# Editing a minibinder against aspartate racemase

Our target was aspartate racemase from Thermococcus litoralis, with this sequence: MEKVIGILGGMGPLATVDLFKRIVLKTPAKKDQDHPRIIIYNNPKIPDRTAYILGKGENPLPELIDSAKKLEKWGADFIIMPCNTAHYFADEIQKAIKIPLINMIEETASYVEALGVKRVGILATTGTIVSGIYQKALKKRGIEALIPSEKDQEKS

We started from this 66-residue minibinder: RKIRILAFRSGDDPTAILVVDSDDFDIDDVDYDGDDVVEVDVDSEADFLLTILMLNGRFSKLLYNN

In silico complex, binder last:
């Protein structure tokens, strides 16, 4: 039986719209009924992830867990989050639900590992770098993470 | 905004450059040697997520796995 996609969104709302659009466009479908079922919880009330990680904001984890539980209750078979920084909380969210939360960071690290490389340079927003999510996932696989200088990191 | 994965090799010690959700990084300044670059052209965080799932063969398995 075909699985139901849960999108834990609102981080930001436009990224959520973009993900939905891309799933539709990339689905090889001849008719509407060939498309997967998608449940979207667009929750822009989830506190800012980067602000919290930097010690400056409200903890987003309670809202993330509540949103994931709602998607599960509504019938999602797995959850994806179109937000890198939200994956800082991925392990804690996963503990609260029975369905898989797809960890984009782990998926990326697995792909990079399959390329056979031993060092990876990370060029990302300051929030993503400070969160350490990619560095941790790469280190777990024996891959060294190289971070550009603080000047390059803070250009945004 | 562009998000790329670049990989390059140096001697016995392969090196890759991973570019994720960067607005202002110019990856053309990355020094690399020869044809060891793996490039995944994406233009948003959502495109990156979906592209990685497809490259790993995960998207199809997640949708149609029991």
């Amino acid at each position: 039986m075909e699985k139901v996609i849960g999108i834990l969104g609102g981080m930001g709302p436009l990224a959520t719209v973009d993900l939905f659009k891309r799933i539709v466009l990339k689905t090889p479908a001849k008719k509407d009924q060939d498309h997967p079922r998608i449940i979207i919880y667009n929750n822009p009330k989830i506190p800012d992830r980067t602000a919290y990680i930097l010690g400056k904001g409200e903890n987003p984890l309670p809202e993330l867990i509540d949103s994931a539980k709602k998607l599960e209750k509504w019938g999602a078979d797995f959850i994806i989050m179109p937000c890198n920084t939200a994956h800082y909380f991925a392990d804690e969210i996963q503990k609260a639900i029975k369905i898989p939360l797809i960890n984009m960071i782990e998926e990326t690290a697995s792909y990079v590992e399959a390329l056979g490389v031993k060092r990876v340079g990370i060029l990302a927003t300051t929030g993503t770098i400070v969160s350490g999510i990619y560095q941790k996932a790469l280190k777990k696989r024996g891959i060294e993470a190289l971070i550009p200088s603080e000047k390059d990191q803070e250009k945004s | 905004r562009k998000i790329r994965i670049l990989a390059f090799r140096s001697g016995d010690d392969p090196t890759a450059i991973l570019v994720v959700d960067s607005d202002d990084f110019d990856i053309d300044d990355v020094d690399y040697d020869g044809d060891d670059v793996v490039e995944v052209d994406v233009d948003s965080e959502a495109d990156f997520l979906l592209t990685i799932l497809m490259l790993n063969g995960r998207f199809s398995k997640l949708l149609y796995n029991n």

The binder met the target in two regions. Its second strand paired backbone to backbone with the target's K118 to L123 stretch. Its two helices lay against hydrophobic target residues, including L19, I23, F78, I80 and M104, with charged R22 and E107 alongside.

Every structure and binding outcome here was computed, and none was measured. Each candidate was compared with the working design, the best so far, initially the starting sequence. Edits always name binder positions.

## A46E + L50A

We began in the first helix, where A46 touched the target's D18 and L19, and L50 rested against its R22, I23 and K26. The pair was predicted to diminish binding, and no reliable pose emerged. Glutamate may have been repelled by D18, or alanine may have left a gap, but the effects could not be separated.

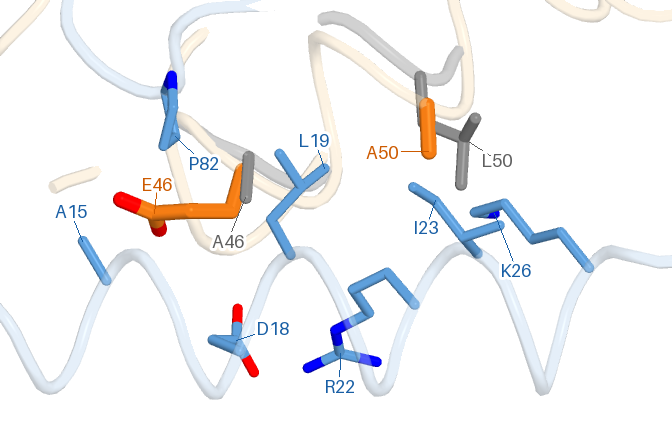
A46E + L50A near target D18, L19, R22, I23 and K26, with old side chains gray, new ones orange and target residues blue. Throughout, dashed lines are the polar contacts of just the one model drawn; the discussion ignores those that don't recur across predictions.

## E45R + A46L + L55I

The binder's E45 touched target C83 and hydrogen-bonded to N84, A46 faced target D18 and L19, and L55 leaned on target Y111. Predicted binding diminished, with no dependable placement of the binder. Leucine might have crowded a spot suited to alanine, though the charge reversal or the helix's new isoleucine could also have contributed.

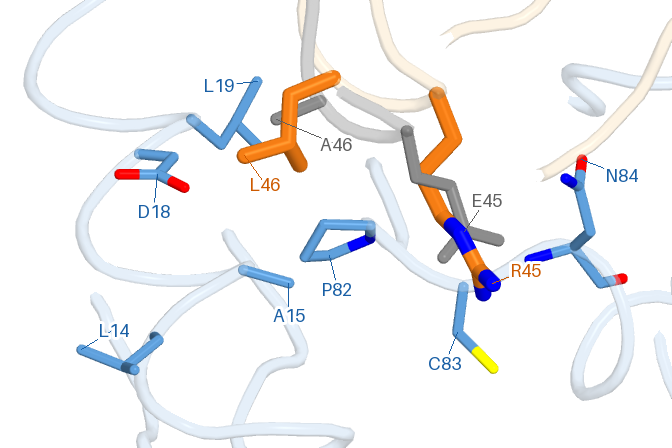
A46L and E45R near target D18, L19, C83 and N84.

## F25Y + Y64A

F25, in a binder loop, lay on target L123, while Y64, ending the second helix, touched target E2. Binding was predicted to stay about the same. Tyrosine kept the L123 contact and alanine only grazed target M1 and K3, suggesting that the ring at 64 contributed little. The working design stood.

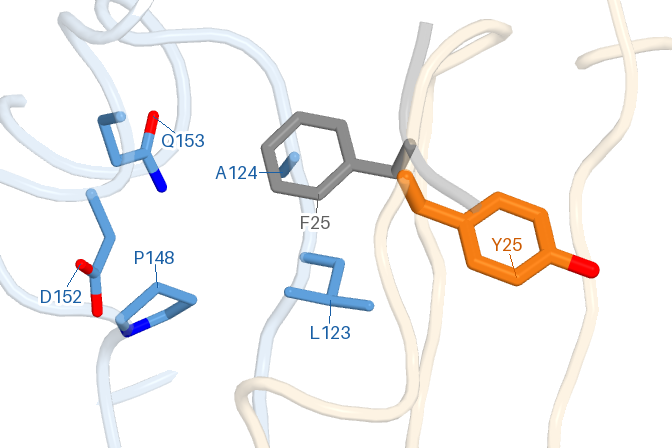
F25Y near target L123, A124 and P148.

## A16R + I17E

Both positions sat in the pairing strand. A16 touched target V117 and made backbone hydrogen bonds to R119 and G121, and I17 lay against target L123. These edits were predicted to diminish binding, leaving the pose uncertain. Burying charges beside hydrophobic side chains is costly, which may explain the loss.

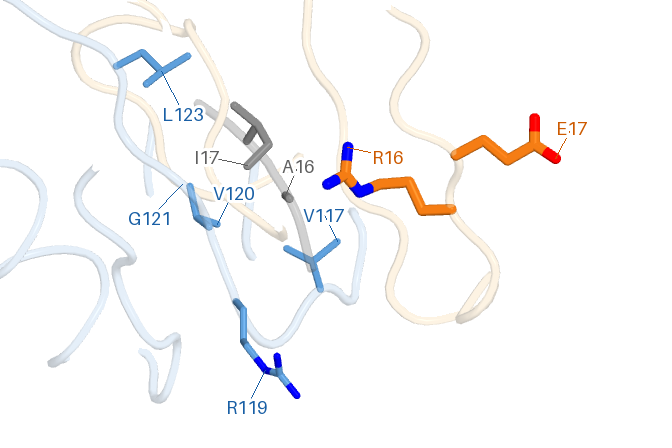
A16R + I17E, laid onto the earlier design's pose, near target V117, R119, G121 and L123.

## A7V

In the first strand, A7 only brushed target V117. Valine left predicted binding essentially unchanged. It settled against V117, while binder R9 gained a hydrogen bond to the backbone of target L115 and binder D21 met target T125. These additions were apparently too minor to matter, and the edit was set aside.

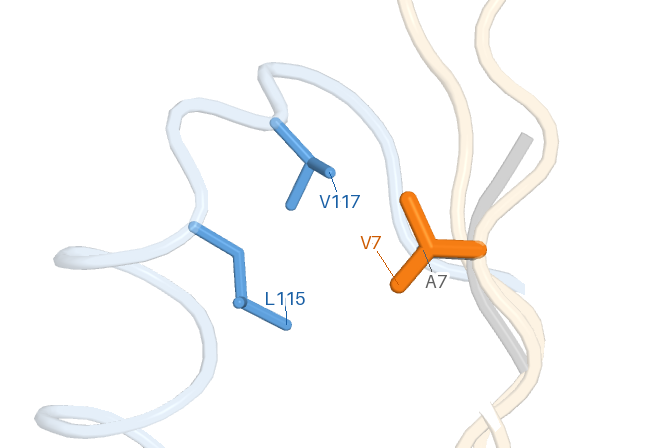
A7V beside target L115 and V117.

## E45I

This edit removed the loop glutamate that touched target C83 and bonded to N84. The prediction showed no real change in binding. The pose shifted, and isoleucine nestled against target P82, C83, N84 and M104. Nonpolar contact may have compensated for the missing hydrogen bonds. The working design kept E45.

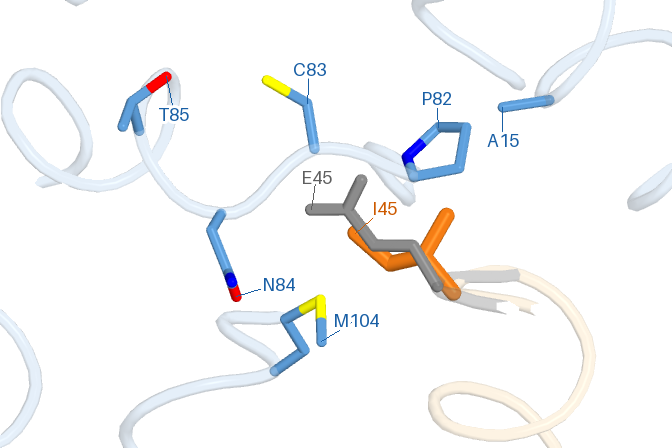
E45I among target P82, C83, N84 and M104.

## D13R + L18W + E45R + A46N

In the pairing strand, D13 formed a salt bridge with target R119, and L18 lay against target T108 and Y134. E45 bonded to target N84, and A46 touched target D18 and L19. Together the edits were predicted to diminish binding, and no convincing complex formed. Tryptophan may have been too bulky, or arginine at 13 repelled by R119, but no single edit could be blamed.

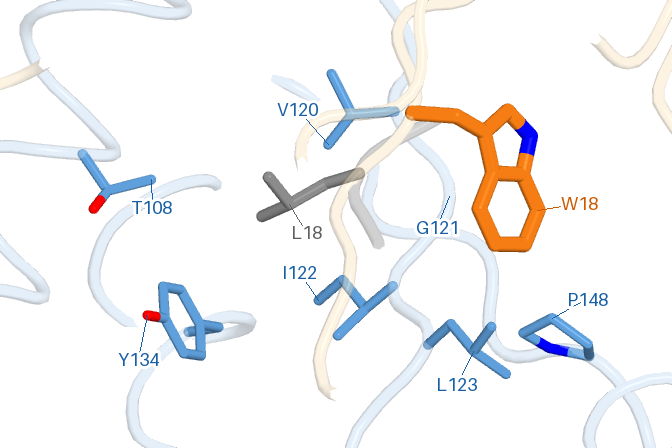
L18W near target T108, G121, L123 and Y134.

## F25L + L50D + N66Y

F25 contacted target L123, L50 met target R22, I23 and K26, and the terminal N66 skimmed target K3. Again predicted binding diminished, without a trustworthy pose. Aspartate might seem a match for arginine and lysine, but leucine probably used their greasy stems along with I23. That would also fit the earlier L50A result, though neither edit was tested alone.

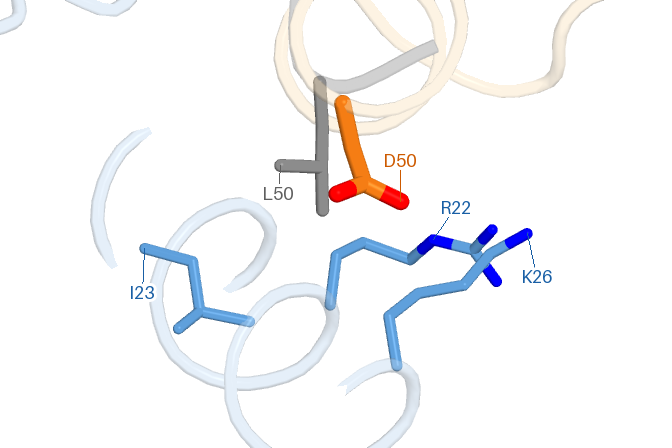
L50D near target R22, I23 and K26.

## L18D + I52H + Y64R

Here L18 touched target T108 and Y134, I52 in the first helix touched target E107, and Y64 touched target E2. The combination was predicted to diminish binding and could not be placed reliably. Burying aspartate where leucine had been was one plausible cause, although the other edits remained suspects.

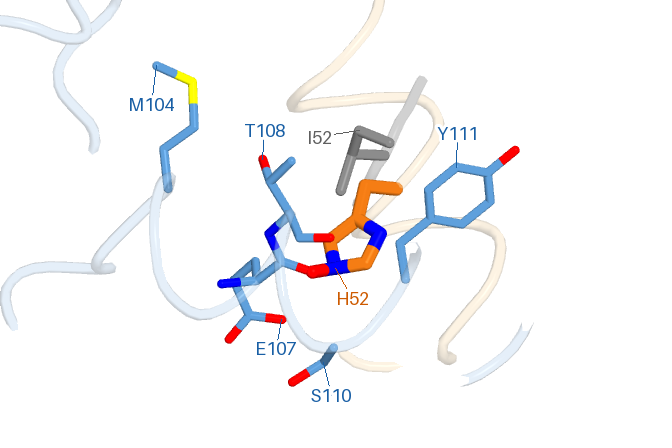
I52H near target M104, E107, T108 and Y111.

## D13Q

This edit neutralized the aspartate paired with target R119. Predicted binding held roughly steady, even though glutamine barely reached the arginine. The salt bridge therefore seemed dispensable, perhaps because water competed for both charges. D13 stayed in the working design.

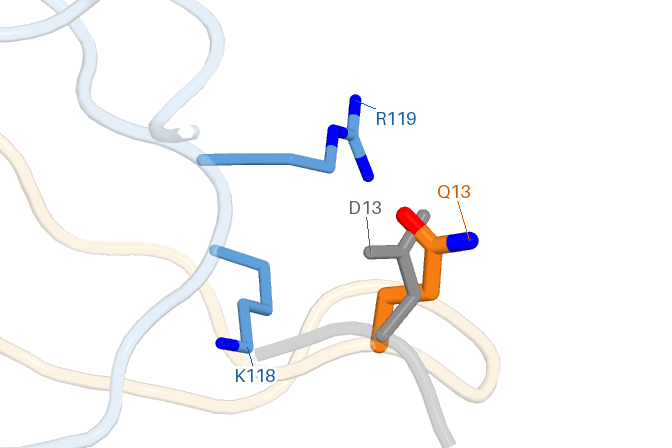
D13Q beside target K118 and R119.

## F59W + N65G

F59, in the second helix, touched target I23, and N65, in the tail, grazed target K3. This candidate was predicted to boost binding and became the working design. Tryptophan reached the target's I5, F78 and I80 as well as I23, and binder L53 gained contact with target I102. Glycine made no lasting contact. The larger ring plausibly filled a hydrophobic pocket, though this candidate alone could not divide the credit.

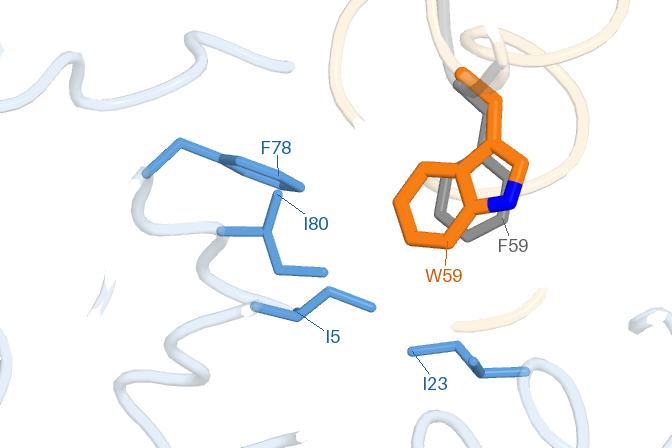
F59W among target I5, I23, F78 and I80.

## A7V + P14V + T15S + S22V

A7 now skimmed target L115. Along the pairing strand, P14 touched target V117, T15 brushed V117 and R119, and S22 had no stable partner. The set was predicted to boost binding, and all four edits were carried forward.

V14 touched target G116 and V117 and made a backbone hydrogen bond to K118. S15 met target R119, and V22 reached target A124 and S156, while V7 made only glancing contacts. Binder E39 engaged target Y111 and L115, and the D13 salt bridge disappeared. Valine suits strands and, unlike proline, has a backbone NH, so better pairing was a reasonable explanation for the group's gain.

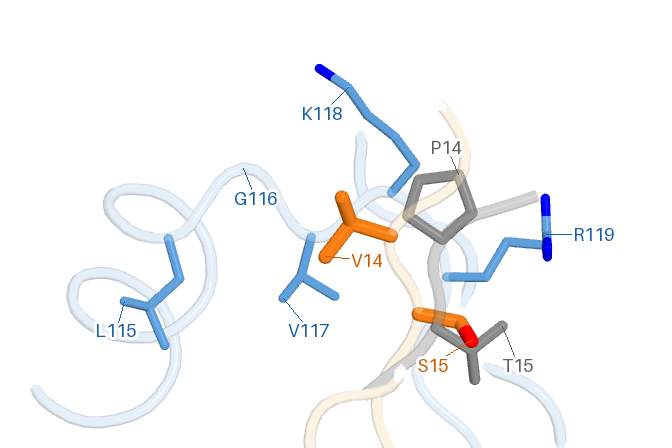
P14V and T15S along target G116, V117, K118 and R119.

## I3F

I3, in the first strand, made only faint contact with target N84. Phenylalanine was predicted to boost binding and joined the working design. Yet it too scarcely touched N84. Elsewhere, the D13 salt bridge returned and E45 met target P82, while binder F48 and I52 lost contact with target T108. The contacts did not clearly explain the gain.

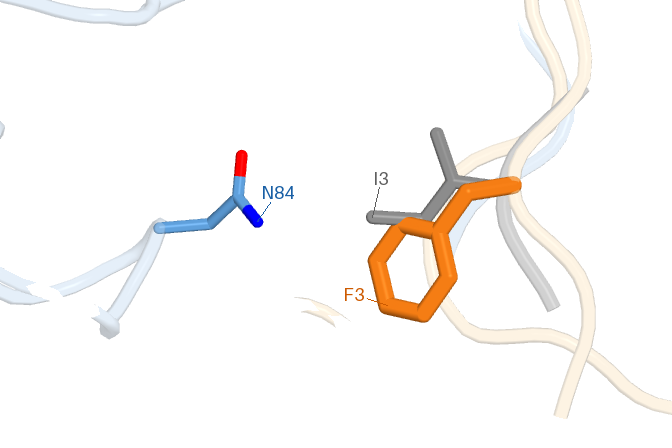
I3F near target N84.

## F25H + L63I

F25 rested on target L123. L63, in the second helix, touched the target's I5 and F78 and made a backbone hydrogen bond to its K3. No appreciable change in binding was predicted. Histidine lost steady contact, while isoleucine kept leucine's partners and added target P36. Either both effects were small or they cancelled, and neither edit was kept.

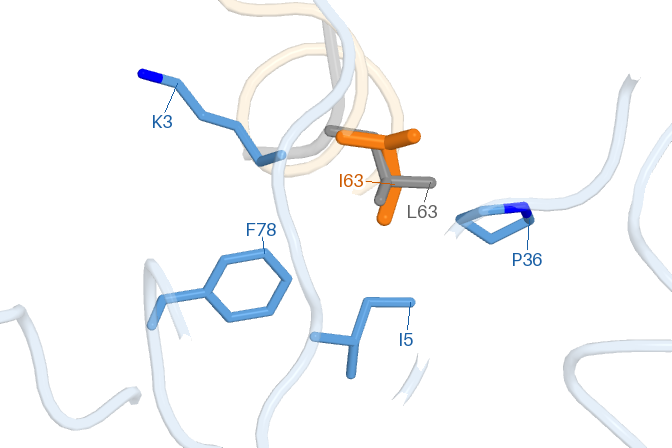
L63I among target K3, I5, P36 and F78.

## D21G + V30F + D35E

D21, in the pairing strand, grazed target T125, and the loop residues V30 and D35 had no consistent target contact. A boost in binding was predicted, making this the working design. F30 spread over target G121, L123, L146 and P148, whereas G21 and E35 remained largely unengaged.

Binder Y32 gained a hydrogen bond to the backbone of target G121, and S15 bonded to target R119, although binder D29 came near the like-charged target D152. Covering a nonpolar patch with phenylalanine was the likeliest benefit, but V30F was never tested alone.

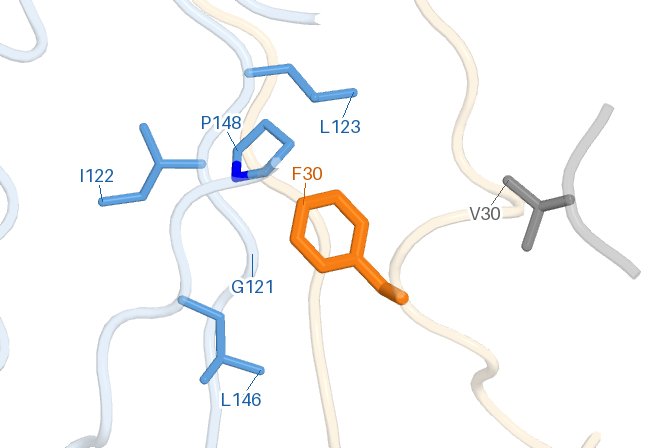
V30F near target G121, L123, L146 and P148, with the old binder laid onto the new pose.

## L18A + E45H

L18 lay against target T108 and Y134, and E45 touched target P82, C83 and N84, bonding to the last. This pair was predicted to diminish binding sharply. Alanine kept the strand's backbone bonds but lost the side-chain contacts. Histidine still bonded to N84, though no longer to its backbone. Binder L49 and W59 also lost contact with target I80, and L53 with target I102.

Because position 45 had tolerated isoleucine, a cavity at 18 seemed the stronger explanation, although histidine could have contributed.

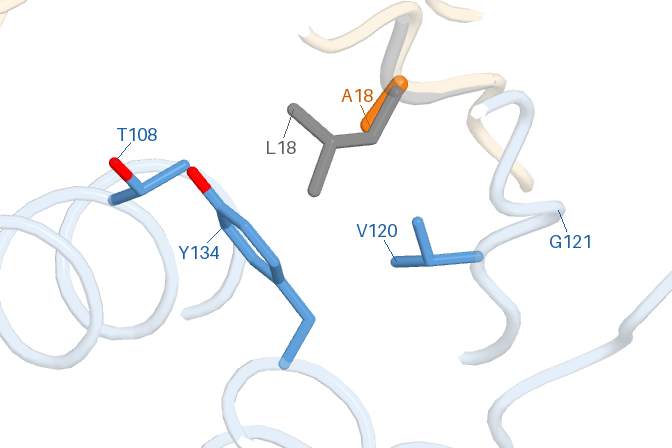
L18A near target T108, V120, G121 and Y134.

## G65N

This edit restored the original asparagine in the tail, where glycine had no persistent target contact. Predicted binding was about the same, and asparagine merely brushed target M1 and K3. That pointed to F59W as the source of the earlier paired gain. The working design retained glycine.

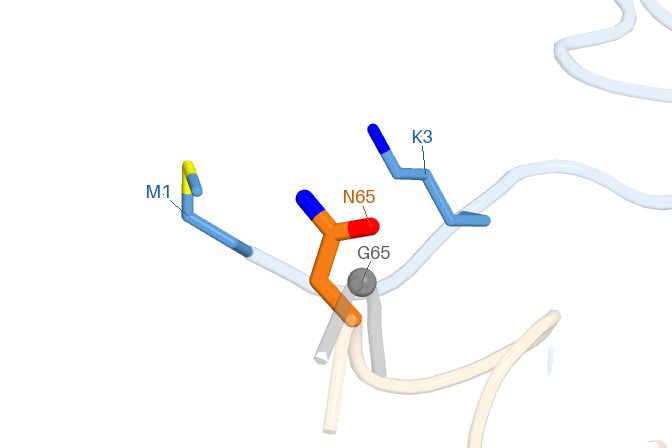
G65N near target M1 and K3.

## E39K + L49F

E39, in the third strand, hydrogen-bonded to target Y111 and touched L115. L49, in the first helix, lay on target I80 and M104. The candidate was predicted to bind about as well as the working design, and was not adopted. Lysine touched both of glutamate's partners without the hydrogen bond. Phenylalanine kept M104 but traded I80 for target P82, C83, N84 and H87, while binder L53 lost target I102. Gains and losses may simply have balanced.

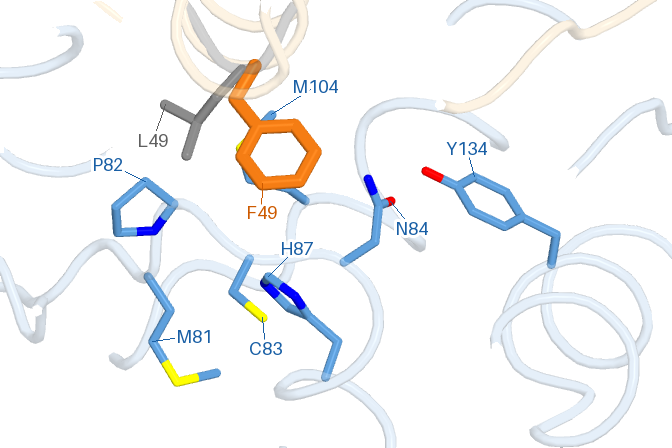
L49F among target P82, C83, N84, H87 and M104.

## The resulting design

The best design overall carried I3F + A7V + P14V + T15S + D21G + S22V + V30F + D35E + F59W + N65G. It was predicted to bind far better than the start, with a confidently modelled interface.

Its sequence was: RKFRILVFRSGDDVSAILVVGVDDFDIDDFDYDGEDVVEVDVDSEADFLLTILMLNGRWSKLLYGN

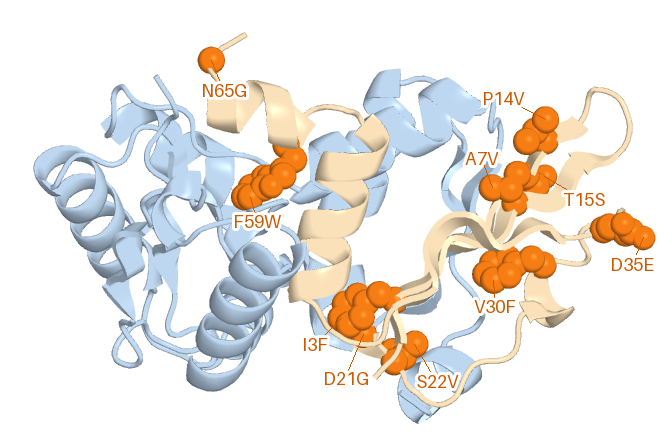
The whole final complex, with the target pale blue, the binder pale orange and side chains that differ from the start as orange spheres.

## What this target wanted

The predictions favored a binder strand paired with target K118 to L123, carrying alanine at 16 and medium-sized hydrophobic residues at 17 and 18. Valines at 14 and 22 and an aromatic ring at 30, over target L123, L146 and P148, extended that interface, though each arrived with other edits.

On the helical side, they favored tryptophan at binder position 59, reaching target I5, I23, F78 and I80. Around it, the best design kept a small residue at 46 and leucines at 49, 50, 53, 62 and 63. Binder D47 and R58 paired with target R22 and E107, but were never varied. Phenylalanine at 3 was also favored, for unclear reasons.

Binder positions 13, 25, 45, 64 and 65 each tolerated some substitution. What the predictions argued against, always in combined edits, was placing charge at 16 or 17, enlarging A46, shortening or charging L50, and making L18 smaller, bulkier or charged.